Side-chain substitutions in a minibinder against an M15 family metallopeptidase

The starting design was a 63-residue helical minibinder, modelled against an M15 family metallopeptidase from Micrococcales. All structures and binding outcomes here were computed by structure prediction, and none was measured in an assay.

Target sequence: MTNKARPLSPIDWQPDDLDTVDVSVNRDGERMRHDAAAALHDMDAAAQREVGQGIQIISGFRSYQRQQALYGTYERRDGQAAADRYSSRPGHSEHQTGLACDINETQPPCELCNEFAHTGLGTWLQQNSWRFGFVQRYETGQEQTTGYMEEAWHYRYVGVPLASWMRQHDVHTLEKVFGLPDAPDYLRP

Starting binder sequence: DDDDDEEDEELSRRMKKMYSGMSKETLRMVYRLYKVERVDMSPTAEKAFIKELEKRGVIPKED

Modelled complex:
């Protein structure tokens, strides 16, 4: 797990068990860790059966170097303060763990927007993703703890036992599961 | 100094309560994320977590 106060260690670490994700749409060959990729495949199948909607993966694993390039583009364009509000500094992105994914419908009206929360698939994910070991990492009202505003498209694999437990006990952040302090902002000047 | 001790004691009590309320299966999943998926805990949470894992027989006690 990462947040604004907690980079990966080593900061350029990457998993060694990345699999290409097999879901309804994967245009760019996005990858996730083995167990997360298998779980996302199963969630896609269930979504198709239960709400008639397949899952498109927009982004899975993102390396330190890839995040550095992405964040650098935003920082150059908008400045660091703005970039920090909607992107992760290199080493602080959950995508680098290989356990996070950005997902949409197969034909979304907007790419990676919070209107997704109100679609058939978005609503279904909020109610059912725990069955497959996924949680929405950045919920509305949790910004003081997670450092990010709501991201309706961003799901984190934690495994079925933990996802189930978090739902049953109304625990909305991984920071609470691991006894970590709130991370509203980066620690570095 | 005393303020830090009070905060650590409160966190310790909360984390002990949380982990003691988890099933073995949930504790094993948290342990997998902690050890294998390179997830950190706060030192206070780690102490409470490891103690609970040992108590429940999820991991062996340290030498």
């Amino acid at each position: 797990m990462t947040n604004k106060a907690r980079p990966l260690s080593p900061i350029d670490w990457q998993p060694d068990d990345l699999d290409t994700v097999d879901v309804s749409v994967n245009r760019d060959g996005e990858r996730m860790r083995h167990d997360a990729a298998a779980a996302l495949h199963d969630m896609d199948a269930a979504a198709q059966r239960e709400v008639g909607q397949g899952i498109q993966i927009i982004s899975g694993f993102r390396s330190y170097q890839r995040q550095q390039a992405l964040y650098g583009t935003y920082e150059r364009r908008d400045g660091q303060a703005a970039a920090d509000r909607y992107s992760s500094r290199p080493g602080h992105s959950e995508h680098q763990t290989g356990l996070a994914c950005d997902i949409n419908e197969t034909q979304p009206p907007c790419e990676l927007c919070n209107e997704f929360a109100h679609t058939g698939l978005g609503t279904w994910l909020q109610q059912n993703s725990w069955r497959f070991g996924f949680v929405q990492r950045y919920e509305t009202g949790q910004e003081q703890t997670t450092g990010y505003m709501e991201e309706a498209w961003h799901y984190r694999y934690v495994g079925v036992p933990l996802a189930s437990w978090m739902r049953q006990h109304d625990v909305h952040t991984l920071e609470k599961v691991f006894g970590l302090p709130d991370a509203p902002d980066y620690l570095r000047p | 100094d005393d303020d830090d001790d009070e905060e650590d004691e409160e966190l310790s009590r909360r984390m002990k309560k949380m982990y003691s309320g988890m099933s073995k299966e949930t504790l094993r999943m948290v342990y997998r994320l902690y050890k294998v998926e390179r997830v950190d805990m706060s030192p206070t949470a780690e102490k409470a977590f490891i103690k609970e894992l040992e108590k429940r027989g999820v991991i062996p006690k340290e030498d």

Binder helix 2 lay across a largely nonpolar surface, where T26, M29, V30 and L33 covered target V158, G159, P161, L162, W165 and F178. Binder M15, M18 and Y19 in helix 1, with M22 in the next loop, met target W165, V177 and G179. Salt bridges joined binder R32 to target D35, binder E37 to target R33, and binder D40 to target R6. The loop after helix 2 also touched target M1, S9, W13 and F178. At each step a script made substitutions in the best design so far, termed the reference.

Step 1 introduced Y19R/R32E, which sharply reduced predicted binding. Binder Y19 had hydrogen-bonded to the backbone of target V177, whereas R19 found no steady partner. The charge reversal at binder position 32 replaced the salt bridge to target D35 with packing on target P161. The pose shifted, and binder M29 left target V158 and G159. Either substitution could have been responsible, and neither was retained.

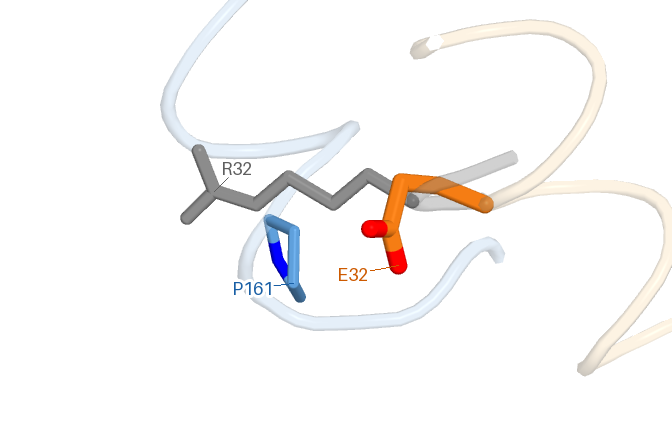
R32E near target P161, with the old binder laid onto the new pose; in close-ups the old side chain is gray, the new one orange and target residues blue. Dashes in these pictures mark polar contacts in a single prediction; the text goes by what most predictions agree on, which may be fewer bonds.

In step 2, the Y19M/T26I/R38K/V39K variant looked like a far worse binder than the reference in the model. It could not be placed reliably on the target, so its contacts were unknown. Methionine lacked the hydroxyl of binder Y19, and lysine put a charge where binder V39 had packed on target M1 and F178. Binder T26 and R38, both hydrogen-bonded to the target backbone, changed too, so no single cause could be assigned.

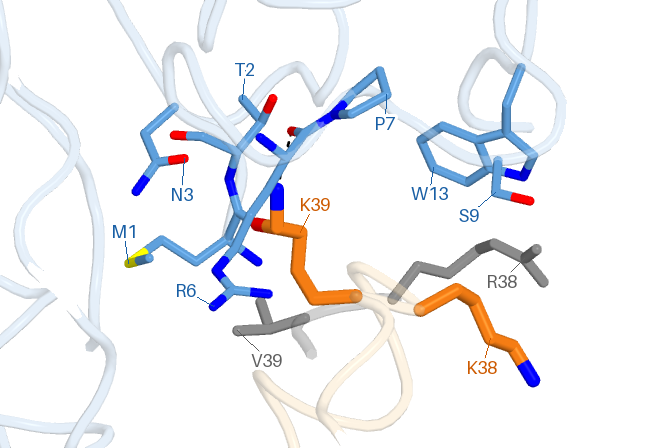
V39K and R38K, with target M1, T2, N3, R6, P7, S9 and W13.

Step 3 tested M18K/M41V, and much of the predicted affinity was lost. Again no dependable pose emerged. Binder M18 had rested on target W165 and V177, and binder M41 on target F178. A charged lysine may have suited the first patch poorly, or the shorter valine may have fallen short of the second. The starting design remained the reference.

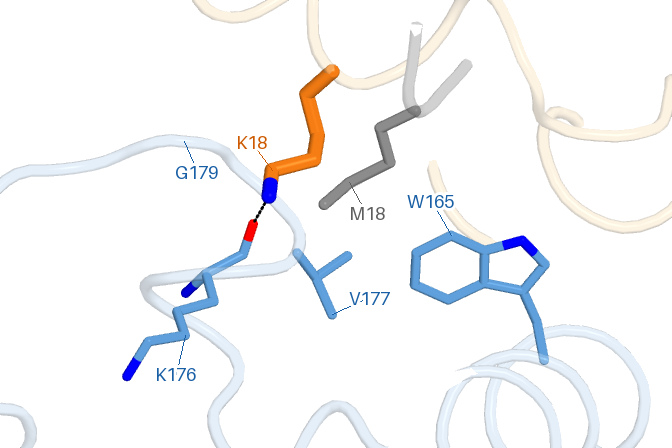
M18K, with target W165, K176, V177 and G179.

In step 4, the predicted affinity conferred by T26V/E37D exceeded that of the reference. Binder T26 had hydrogen-bonded to the backbone of target P161 and packed on target L162 and W165, while V26 simply packed on P161 and W165. Valine resembles threonine with a methyl in place of the hydroxyl, which plausibly suited these nonpolar neighbours. The shorter binder D37 kept the salt bridge to target R33 and the contact with target L99. Both substitutions were carried forward, their separate effects unresolved.

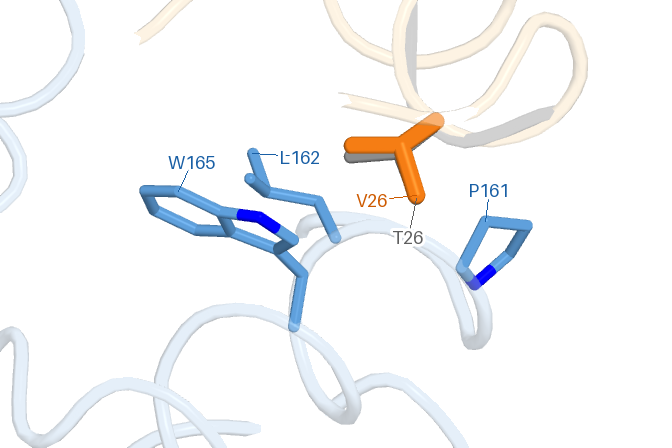
T26V, with target P161, L162 and W165.

The S42N/A45F variant of step 5 was dropped, being predicted to bind far worse. Binder S42 had hydrogen-bonded to the backbone of target F178 and G179, but N42 made no lasting contact. At the start of the helix 3 contact region, binder A45 had only grazed those residues, and F45 reached target L180. Binder L33 meanwhile lost target F178, and binder D37 moved from target R33 and L99 to M1. The larger side chains may have disturbed how the binder sat.

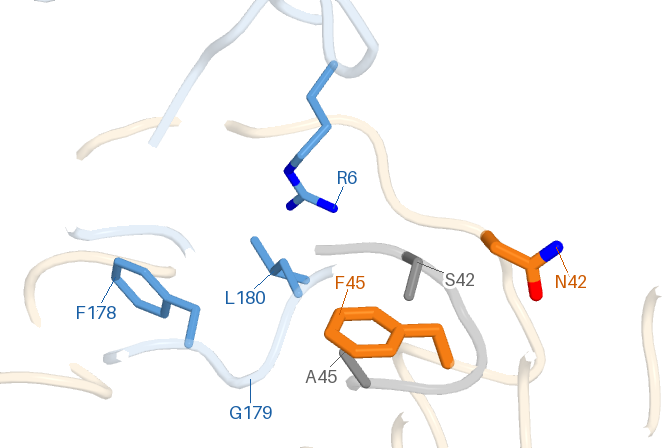
A45F and S42N, with target R6, F178, G179 and L180 and the old binder laid onto the new pose.

Step 6 combined V30A/L33Y/D37E/M41Q, which greatly weakened modelled binding. Binder A30 kept target F178 but lost L162. Binder Y33 left target F178 and lay against target L99, Y157 and V158, while binder E37 exchanged its salt bridge to target R33 for one to R156 and bonded to the target's N-terminus. Binder Q41 turned from target F178 to A5 and R6, and binder V39 also lost F178. The new polar contacts apparently did not compensate for uncovering that aromatic ring.

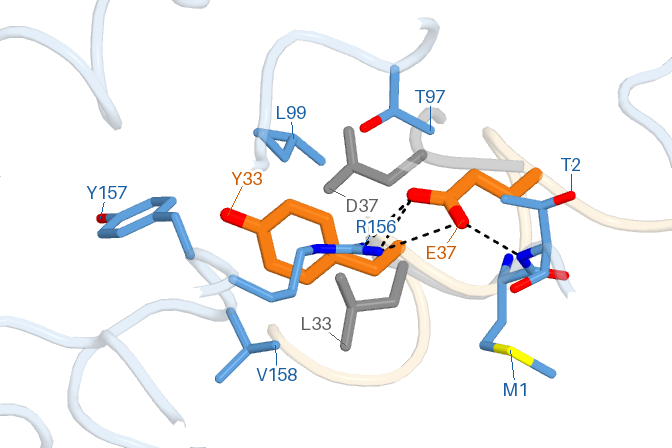
D37E and L33Y, with target M1, T2, T97, L99, R156, Y157 and V158 and the old binder laid onto the new pose.

In step 7, the M29D variant appeared in the prediction to be a worse binder than the reference. Binder M29 had packed on target V158, G159 and P161. Aspartate gave up V158 but gained packing on target L162 and a hydrogen bond to its backbone. The salt bridge from binder R32 to target D35 disappeared. In this background, the new bond may not have repaid the cost of placing a charge against a nonpolar surface.

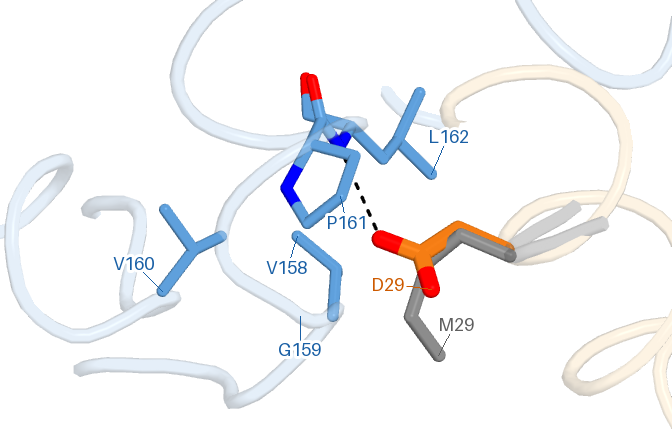
M29D, with target V158, G159, V160, P161 and L162.

Step 8 applied M15Q/V30I/L33I/R38H, with a large loss of computed affinity. Binder Q15 added hydrogen bonds to the backbone of target K176 and V177, and binder I30 added packing on V177. Binder I33 retained target V158 and F178, and binder H38 retained target S9 and W13, now hydrogen-bonding to both. The backbone bond from binder S42 to target F178 was lost, but these mostly preserved contacts did not explain so large a decline.

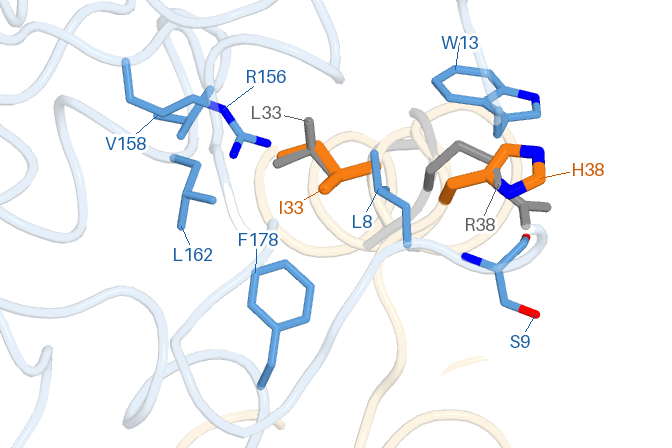
R38H and L33I, with target L8, S9, W13, R156, V158, L162 and F178.

In step 9, the expected affinity of L33Y/M41L trailed that of the reference by a wide margin. Binder L41 still packed on target F178. Binder Y33 kept target V158 and F178, added L99 and L162, and hydrogen-bonded to the V158 backbone. However, nearby binder D37, D40 and S42 lost their respective interactions with target L99, R6 and F178. Together with step 6, this suggested that tyrosine was too bulky here, although it was never tested alone.

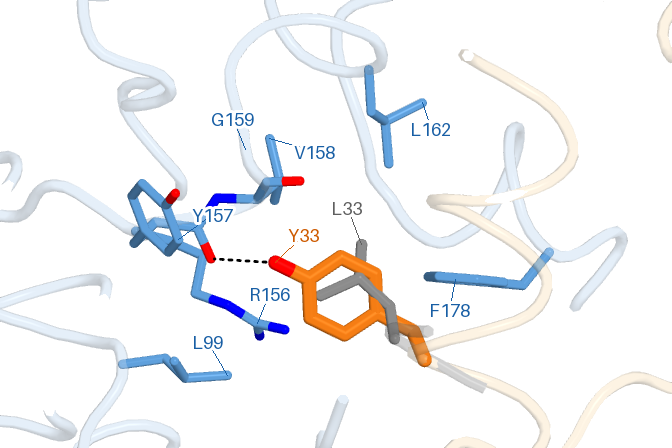
L33Y, with target L99, R156, Y157, V158, G159, L162 and F178.

The M18Y/R38E variant of step 10 was set aside as a weaker predicted binder. Binder Y18 extended the methionine's contact with target W165 to V171, K176 and V177. Binder E38, in contrast, scarcely reached target S9 and W13. Glutamate cannot donate the hydrogen bond that arginine had made to the S9 backbone, which may have outweighed any benefit from the tyrosine.

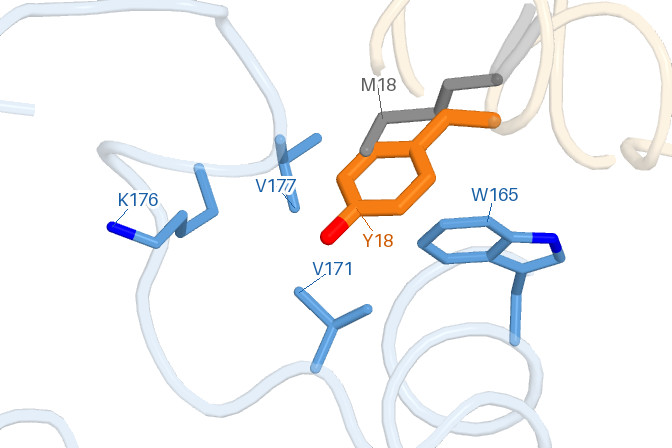
M18Y, with target W165, V171, K176 and V177.

Step 11 made the single substitution M29F, which reduced predicted binding. Binder F29 stayed on target G159 and P161 but lost V158. Binder D40 lost its salt bridge to target R6, and binder S42 its backbone bond to target F178. Nonpolar character alone was therefore insufficient, and the rigid ring may have fitted less well than flexible methionine.

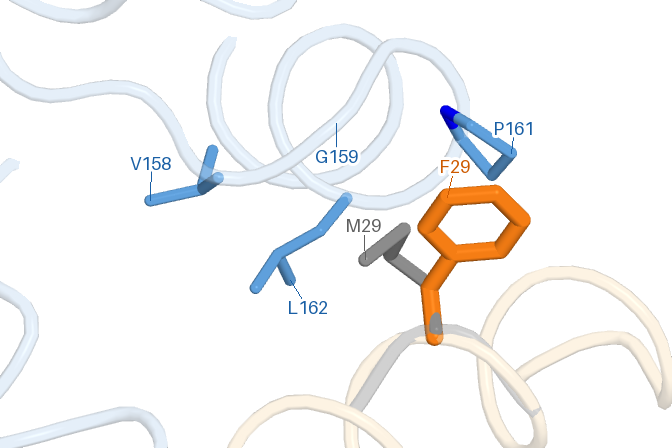
M29F, with target V158, G159, P161 and L162.

In step 12, the M15H/D37W variant was modelled as a much poorer binder than the reference. Binder H15 touched target G179, as methionine had. Binder W37 packed on target L99 and Y157 but could not form the salt bridge to target R33. Removing the acid from beside target R33 and R156 was a plausible cause, though the histidine could also have contributed.

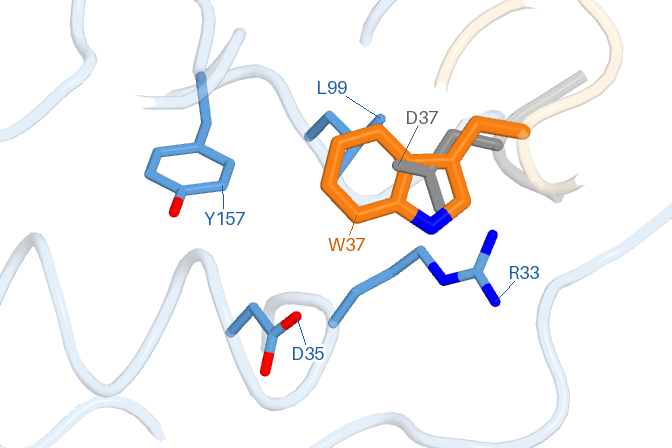
D37W, with target R33, D35, L99 and Y157.

Step 13 tested R38Y, and predicted affinity was lost as a result. Binder Y38 still packed on target W13, but the hydrogen bond to the backbone of target S9 was gone. This single substitution suggested that arginine's long reach and hydrogen-bond donors served the site better than an aromatic ring. The reference remained the design from step 4.

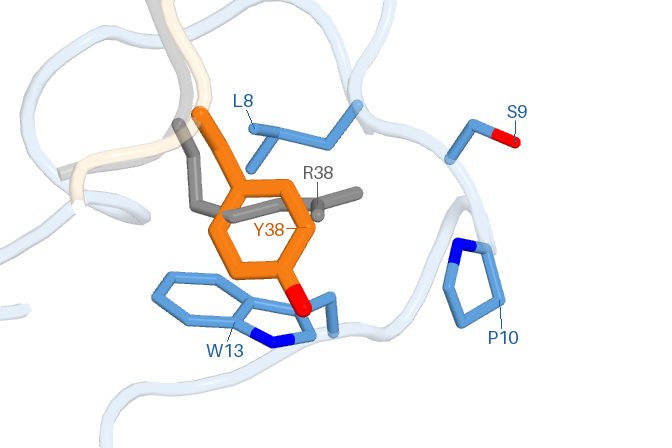
R38Y, with target L8, S9, P10 and W13.

In step 14, V30A gave a computed affinity above that of the reference. Binder V30 had packed on target L162 and F178, which alanine touched only lightly. Elsewhere, binder M15 gained target F178 and binder M18 gained target V177. Binder D37 switched from target R33 to R156 and bonded to the backbone of target M1, while the D40 salt bridge and the S42 backbone bond to target F178 were lost. The smaller side chain may have let the binder settle more favorably. V30A was carried forward, showing that its presence in step 6 had been no verdict on alanine itself.

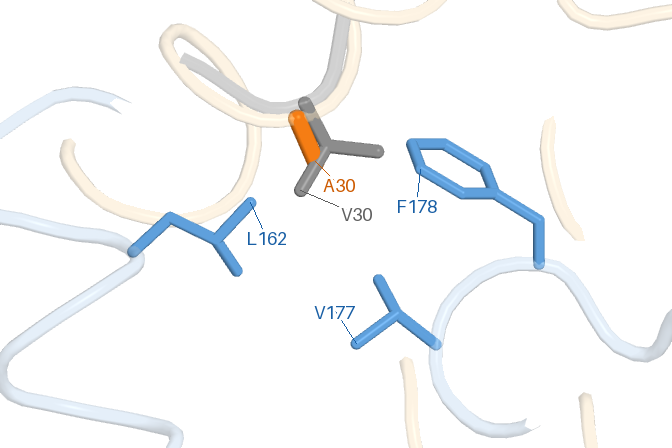
V30A, with target L162, V177 and F178.

The M29D/L33I/V36D/D37E variant of step 15 was kept, being predicted to bind better than the reference. Binder D29 again traded target V158 for a hydrogen bond to the L162 backbone, and binder I33 preserved the packing on target V158 and F178. Binder D36 had little contact with target R33, to which V36 had made a backbone hydrogen bond. Binder E37 held target M1 and R156 but no longer touched L99. Binder A30 now packed on target F178, while binder R32 lost its salt bridge to target D35 and binder R38 left target W13. M29D had been unfavorable alone in step 7, so either the new background accommodated it or the other substitutions outweighed its cost.

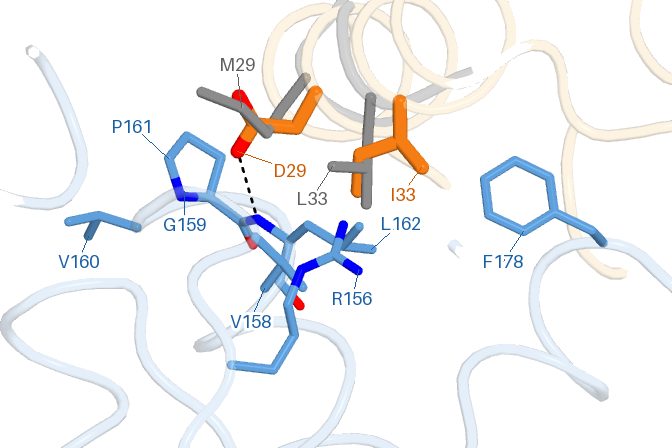
M29D and L33I, with target R156, V158, G159, V160, P161, L162 and F178.

The step 15 design was the best overall, with a confidently modelled interface and far better predicted binding than the start. It carried T26V/M29D/V30A/L33I/V36D, position 37 having returned to glutamate.

Final binder sequence: DDDDDEEDEELSRRMKKMYSGMSKEVLRDAYRIYKDERVDMSPTAEKAFIKELEKRGVIPKED

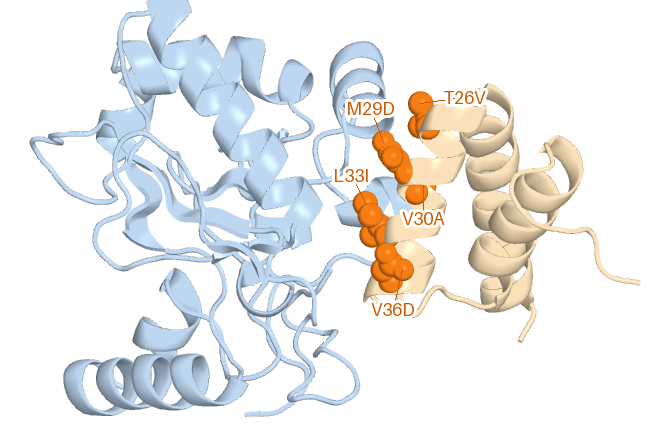
The whole final complex, with the target pale blue, the binder pale orange and side chains that differ from the start as orange spheres.

Overall, the predictions favored covering target P161, L162, W165, V158 and F178 with modest nonpolar side chains from binder helix 2: valine at 26, alanine at 30, and leucine or isoleucine at 33. In the best design, binder M15, V39, M41 and F49 also surrounded target F178, and binder M18 and M22 covered target W165. The favored polar partners were binder Y19 for the target V177 backbone, binder R38 for the target S9 backbone, and an acid at binder position 37 for target R33 or R156. Aspartate at binder position 29 could bond to the target L162 backbone but appeared in an improvement only alongside other changes.

The predictions disfavored phenylalanine at binder position 29 and tyrosine at 38, each tested alone. Variants with large aromatics at binder positions 33, 37 or 45, or lysine at the nonpolar positions 18 or 39, also fared poorly, although always with accompanying substitutions. Additional contacts did not reliably improve predicted binding, and the only single substitution that helped made a side chain smaller.